# Mutating a helical minibinder against a Streptomyces regulator

The target was a helix-turn-helix transcriptional regulator from Streptomyces, possibly a single domain of the protein.

Target sequence: MTSPSSSVQEARRALGKRLSEIRLEAGLTKRALANSLGWHESKCSRFESGTRPPSERDLRAWVLLAVHRARSRISSRRPGASRACTSSGAGWSAPA

The binder was an 86-residue minibinder.

Starting sequence: MKISKKEKKALKEIKKILISMIKLLKELIKELKGDNNPYLISFAKKIARIFRETFKKIAKALGDPEAAEEAEKLIEELEKIIKKKK

Modelled complex:
């Protein structure tokens, strides 16, 4: 016997799964998304697990970040490529 | 598939959130007016499909076919805006 709230939990999980897919499509980990939005990582996890639905403000922030990241990818033309110019000697050795 | 008053209220809340998210995506895609931004276009198409599926489940659980129809309209509008971007 499932609990009386099984339909609600399914809907919350479905919403959370969709938020996860939006984040992943943007190339973001949960940690990266939370850090970018100034959230505790647990807030991201709760939204994605369906423990709690996000507010309208939270949705706006999530979507804005995802759209911004998608725009940045087209701007760089080589997503994830390092900044090295023709990159053979300049290597790894310059931490700030 | 019978739901309580409490469950019905919670599902209505989630429905409102999904509608708001679709509307927000429409506004953001319009604003970006990216010349030829295939990542944004692909991203928005995937979101529209994902939300259509989720919303159908919620509307079915609520027994509210008009809500499902409303969400479908909003998603279709988003898809039209995406086509206009190219």
């Amino acid at each position: 016997m499932t609990s009386p709230s099984s339909s609600v939990q399914e809907a919350r999980r479905a919403l959370g799964k969709r938020l996860s897919e939006i984040r992943l499509e943007a190339g973001l980990t949960k940690r990266a998304l939370a850090n970018s939005l100034g959230w505790h990582e647990s807030k991201c996890s709760r939204f994605e697990s369906g423990t709690r639905p996000p507010s309208e403000r939270d949705l706006r922030a999530w979507v804005l970040l995802a759209v911004h990241r998608a725009r940045s990818r087209i701007s760089s033309r080589r997503p994830g490529a390092s900044r090295a110019c023709t990159s053979s000697g300049a290597g790894w050795s310059a931490p700030a | 598939m019978k739901i309580s008053k409490k469950e019905k209220k919670a599902l209505k809340e989630i429905k409102k959130i999904l509608i708001s998210m679709i509307k927000l995506l429409k506004e953001l895609i319009k604003e970006l007016k990216g010349d030829n931004n295939p990542y944004l276009i692909s991203f928005a198409k995937k979101i529209a499909r994902i939300f259509r599926e989720t919303f159908k489940k919620i509307a079915k659980a609520l027994g509210d076919p008009e809500a499902a129809e409303e969400a479908e309209k909003l998603i279709e509008e988003l898809e039209k805006i995406i086509k206009k971007k190219k």

The site on the target was mostly helical, comprising one stretch from Pro4 to Ala26 and another from Glu56 to Arg71, with Pro53, Pro54 and Arg73 in loops. All structures and outcomes here came from computation, not from an assay.

Each design carried one binder mutation and was compared with the parent, meaning the best design up to that point. The starting binder had no reliable pose on the target, so its contacts were undefined.

## 1. Lys16 to Arg

This mutation exchanged one positive side chain for another in the binder's first helix. Predicted binding was essentially unchanged, and the parent stayed. Arg16 only grazed target Glu56, apparently too little to anchor the binder.

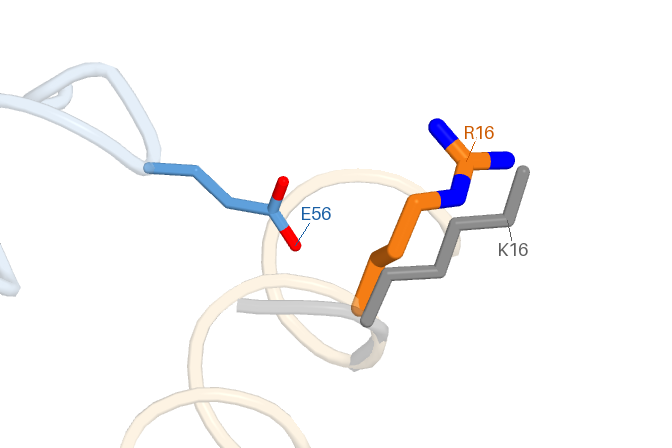
Lys16 to Arg near target Glu56, with the old binder laid onto the new pose, the old side chain gray, the new one orange and target residues blue. These views use one predicted model apiece and draw its polar contacts as dashes; the discussion ignores those that don't recur across predictions.

## 2. Glu7 to Thr

Glu7, early in the first helix, became a small, neutral threonine. The design scored level with the parent and was set aside. Thr7 lay against target Pro4, a contact that brought no evident benefit.

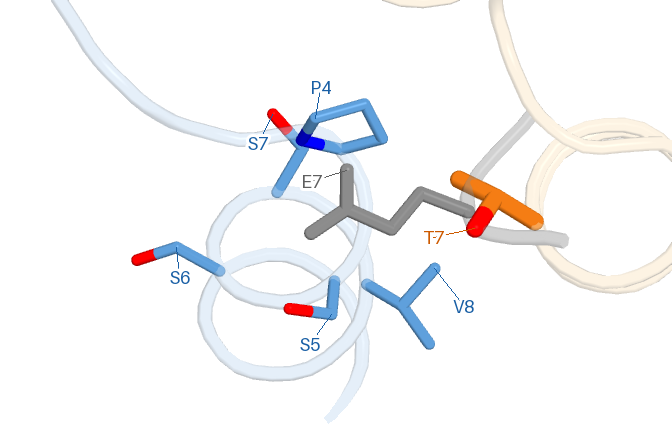
Glu7 to Thr beside target residues Pro4 through Val8.

## 3. Glu7 to Asn

The same glutamate was replaced by a short amide. This made no real difference to predicted binding. Asn7 met target Pro4 and Val8, but neither neutral replacement suggested that the charge here was the obstacle.

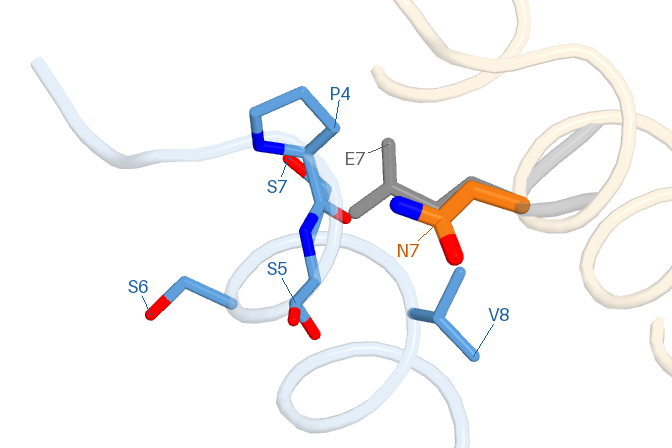
Glu7 to Asn beside target residues Pro4 through Val8.

## 4. Phe51 to Ile

In the second helix, an aromatic ring gave way to a branched aliphatic side chain. The design scored alongside the parent, so Phe51 remained. The pose was still uncertain, leaving no contacts to interpret.

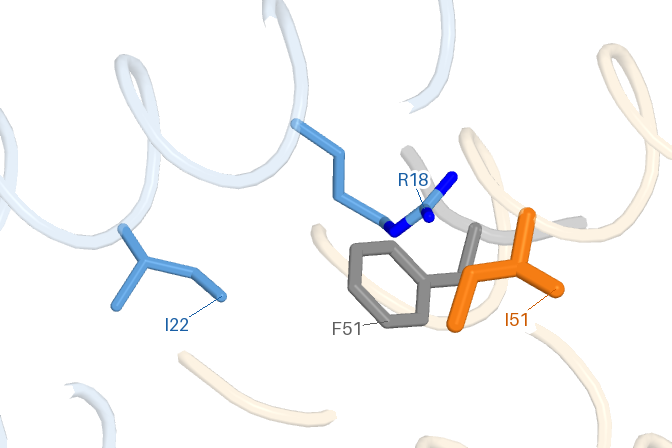
Phe51 to Ile with target Arg18 and Ile22.

## 5. Phe43 to His

Phe43, also in the second helix, became a smaller, more polar ring. Predicted binding neither rose nor fell appreciably. Again no dependable pose emerged, and the mutation was dropped.

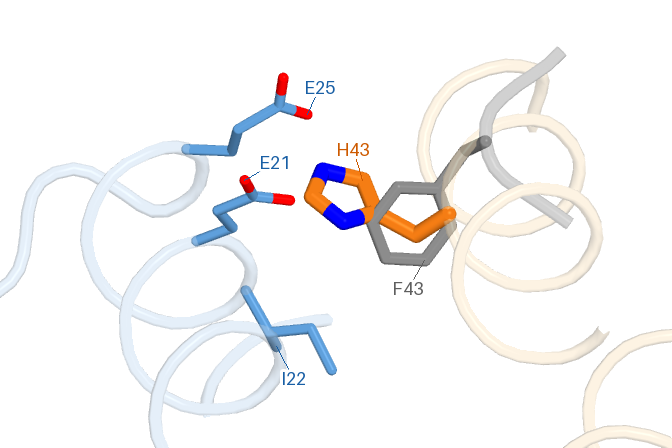
Phe43 to His near target Glu21, Ile22 and Glu25, with the old binder laid onto the new pose.

## 6. Leu40 to Ile

This swap moved a branch point near the start of the second helix. The result was a tie, and Leu40 was kept. Ile40 rested on target Ala70 and Arg71, but reshaping this hydrophobic residue did not seem to be enough.

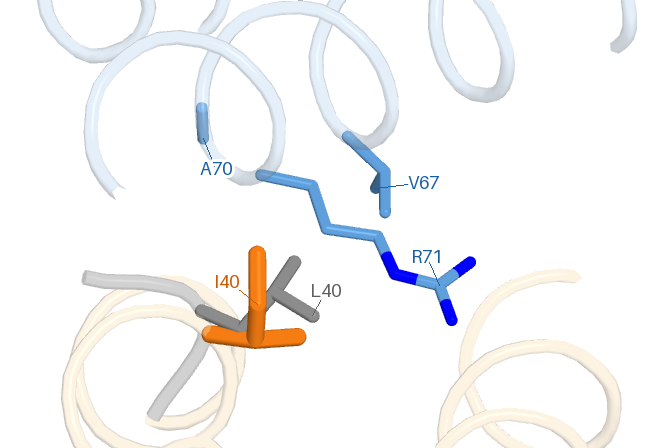
Leu40 to Ile with target Val67, Ala70 and Arg71.

## 7. Leu24 to Glu

A hydrophobic residue of the first helix became acidic. The design scored about the same and was not retained. Neither version had a trustworthy pose, so the tie said little about whether a formed interface would accept a charge here.

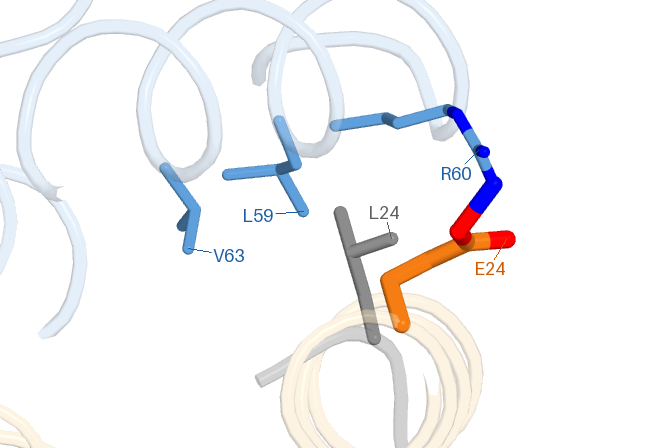
Leu24 to Glu with target Leu59, Arg60 and Val63.

## 8. Ser20 to Ala

Ser20 in the first helix lost its hydroxyl. No change in binding was predicted, and the starting sequence remained the parent. Alanine generally suits a helix, but Ala20 made no consistent contact with the target.

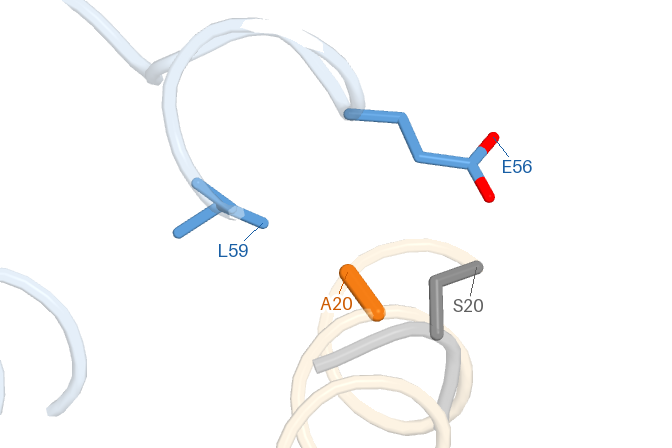
Ser20 to Ala with target Glu56 and Leu59.

## 9. Ile50 to His

Ile50, in the second helix and without defined contacts, became histidine. The design was predicted to bind far better and became the parent. His50 packed against target Arg18, and the binder now had a defined pose. A flat, polar ring can lie against arginine and accept hydrogen bonds, which probably suited this charged patch better than isoleucine did.

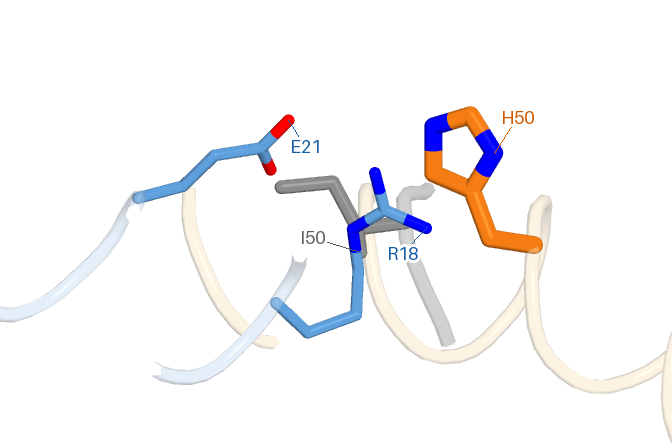
Ile50 to His with target Arg18 and Glu21.

## 10. Asn36 to Glu

Asn36, in the loop between the first two helices, only brushed target Arg71 before being changed to glutamate. The design scored far below the parent and was rejected.

Glu36 found no stable partner. Binder Leu11 lost target Ser7, while binder Ile17 gained target Leu15. These changes hardly explained so large a drop. Asparagine may have supported the loop's shape, or a second acid beside binder Asp35 may have disturbed it.

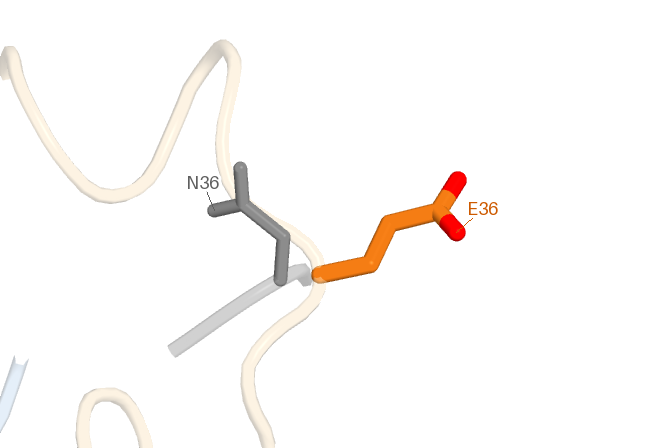
Asn36 to Glu, with the old binder laid onto the new pose and no target residue close enough to draw.

## 11. Phe43 to Met

Phe43, which now lay against target Arg18, Ile22 and Val63, became methionine. This was predicted to stabilize the complex, and it was carried forward with His50.

The pose shifted, placing Met43 among target Glu25, Ala26, Val67 and Ala70. Binder Lys23 gained a salt bridge to Glu56, Leu24 reached Leu64, and Ile17 met Leu15. Contacts with target Ser7, Arg12 and Pro54 were lost. The flexible side chain plausibly let the helices settle in a way that the rigid ring had not, so the benefit may have been spread across the interface.

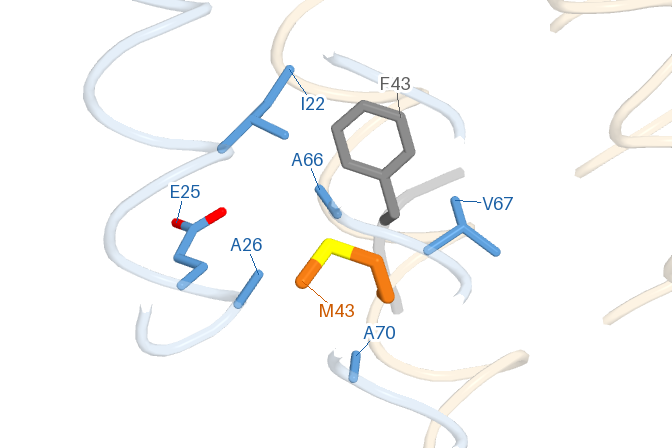
Phe43 to Met among target Ile22, Glu25, Ala26, Ala66, Val67 and Ala70, with the old binder laid onto the new pose.

## 12. Ile3 to Leu

Ile3, in the binder's N-terminal tail, had no lasting target contact and was changed to leucine. Predicted binding held steady, so the parent stood. Leu3 reached target Pro4, probably too peripheral a contact to matter.

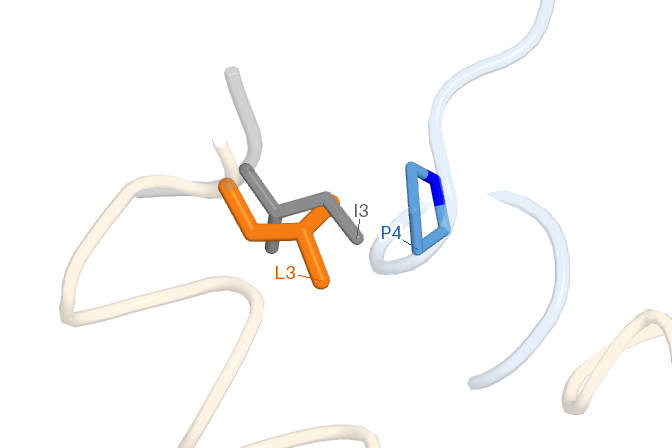
Ile3 to Leu beside target Pro4.

## 13. Ala10 to Trp

Ala10 in the first helix sat against target Val8 and was enlarged to tryptophan. The mutation was predicted to diminish binding and was discarded.

Trp10 lay on target Arg12 and Pro53, and its neighbors changed partners. Binder Ile14 moved from Ala11 to Leu15, Ile17 moved from Leu15 to Glu56, and Ser20 lost Glu56. The bulky ring probably pushed the helix out of a fit that alanine allowed.

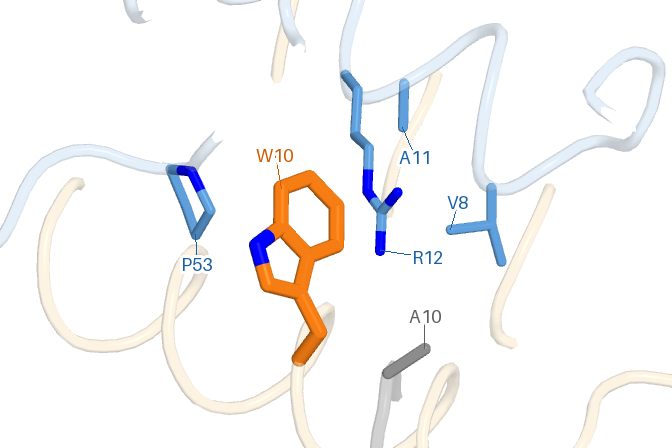
Ala10 to Trp with target Val8, Ala11, Arg12 and Pro53.

## 14. Ile58 to His

Ile58 in the second helix, in only marginal contact with target Ala11, became histidine. The design was predicted to bind far worse, and isoleucine stayed.

His58 packed on Ala11, and binder Leu40 and Met43 picked up Val67 and Ile22. However, binder Leu24 lost Leu59, and both Lys46 and Arg49 lost Glu25, the latter a salt bridge. Such distant changes suggested that the polar ring upset the packing of the binder's own helices.

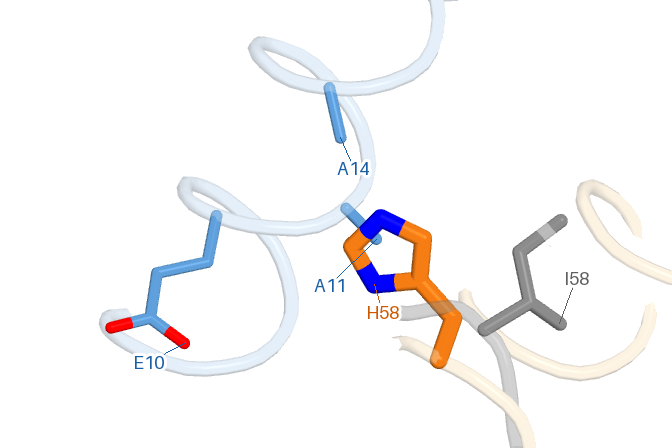
Ile58 to His with target Glu10, Ala11 and Ala14.

## 15. Thr54 to Val

Thr54 in the second helix touched target Leu15, and valine replaced its hydroxyl with a methyl group. The design scored above the parent and took its place.

Val54 kept Leu15 and added Arg18, although the salt bridge from binder Arg49 to target Glu25 disappeared. A nonpolar group of the same shape probably matched the leucine and the aliphatic stem of the arginine better.

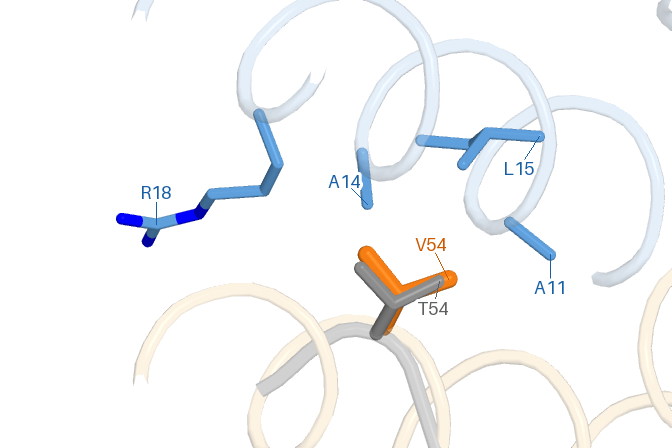
Thr54 to Val with target Ala11, Ala14, Leu15 and Arg18.

## 16. Lys16 to Arg

In the current parent, Lys16 had no regular partner on the target, and it was again changed to arginine. Predicted binding was unaffected, and lysine was retained. Arg16 also made no persistent contact, consistent with a position outside the interface.

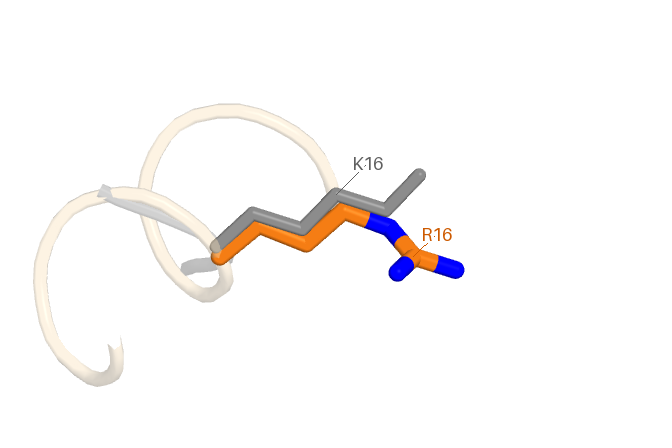
Lys16 to Arg, with no target residue near enough to draw.

## 17. Leu24 to Ile

Leu24, nestled against target Leu59, Arg60, Val63 and Leu64, became isoleucine. The two designs scored about equally, so the parent was kept. Ile24 held all these contacts except Leu64, and binder Lys23 added packing against Glu56. The patch seemed to accept either aliphatic shape.

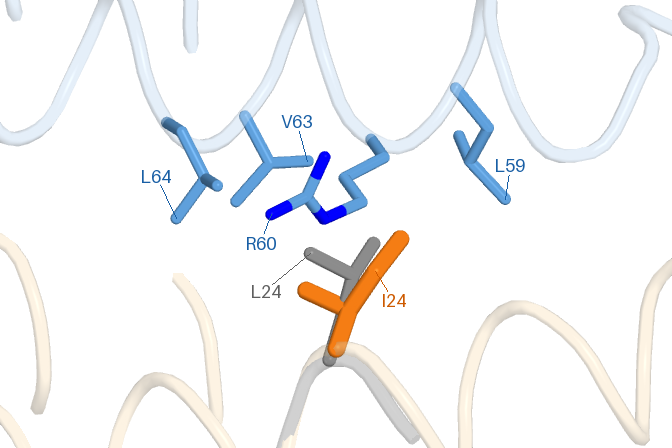
Leu24 to Ile with target Leu59, Arg60, Val63 and Leu64.

## 18. Ile17 to Gln

Ile17 in the first helix touched target Leu15 and Pro53 and was changed to glutamine. The mutation was neutral for predicted binding and was not adopted.

Gln17 packed on Leu15 and Pro54 and hydrogen-bonded to the Pro54 backbone. Binder Glu13 gained a salt bridge to Arg12, Glu27 packed on Arg60, and Leu40 met Val67. These gains may only have offset the loss of a hydrophobic side chain.

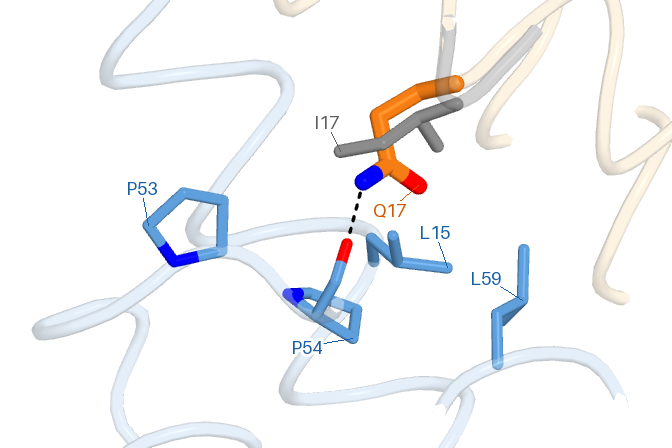
Ile17 to Gln with target Leu15, Pro53, Pro54 and Leu59.

## 19. Glu7 to Asp

Glu7, now resting on target Pro4, was shortened to aspartate. The design scored on a par with the parent, which stayed. Asp7 kept Pro4 and hydrogen-bonded to both the side chain and backbone of Ser5, while binder Glu13 paired with Arg12. These polar contacts at the rim probably gained little over contact with water.

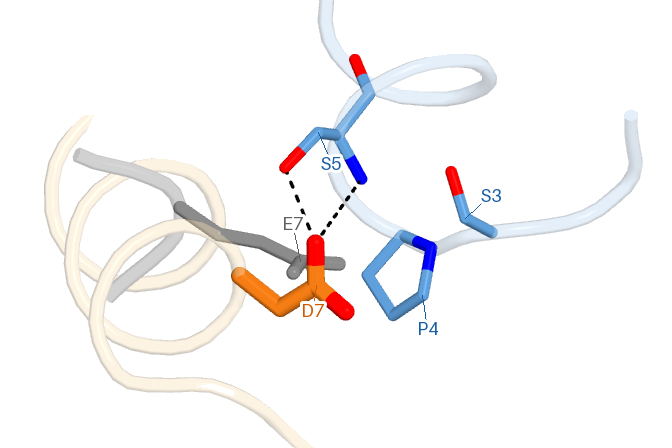
Glu7 to Asp with target Ser3, Pro4 and Ser5.

## The best design and what the target wants

The best design was the fifteenth, combining Ile50 to His, Phe43 to Met and Thr54 to Val. It was predicted to bind far better than the start, with a confidently modelled interface.

Final sequence: MKISKKEKKALKEIKKILISMIKLLKELIKELKGDNNPYLISMAKKIARHFREVFKKIAKALGDPEAAEEAEKLIEELEKIIKKKK

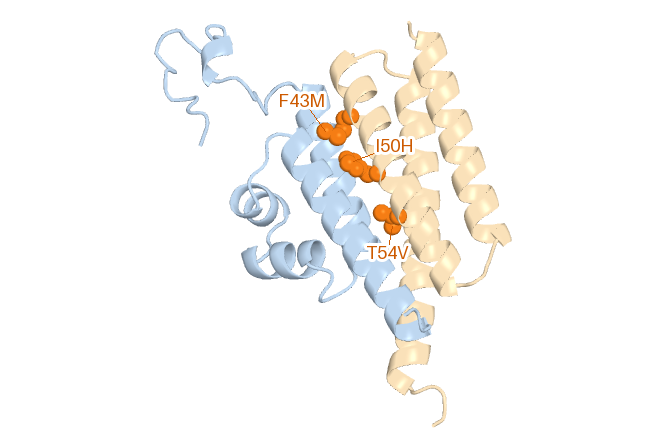
The final complex, with the target pale blue, the binder pale orange and the side chains that differ from the start as orange spheres.

The predictions favored two binder helices lying across the target, with all the gains coming from the second. Position 50 suited a polar ring: in the final model, His50 hydrogen-bonded to target Arg18 and packed against Arg18, Glu21 and Ile22. Position 54 suited a small, nonpolar branch against target Leu15 and Arg18, and position 43 a flexible hydrophobic chain reaching Ala26, Val67 and Ala70.

Binder Ile47, Phe51 and Leu24 covered the hydrophobic surface around target Val63, with isoleucine also tolerated at 24. Salt bridges lined the edge, from binder Lys23 to target Glu56, Glu27 to Arg60, and Glu31 and Asp35 to Arg71, although their contributions were not tested individually.

The predictions argued for keeping position 10 small, position 58 aliphatic and Asn36 in the loop, and for avoiding tryptophan, histidine and glutamate at those positions, respectively. Extra contacts from positions 3, 7 and 17 brought no predicted advantage.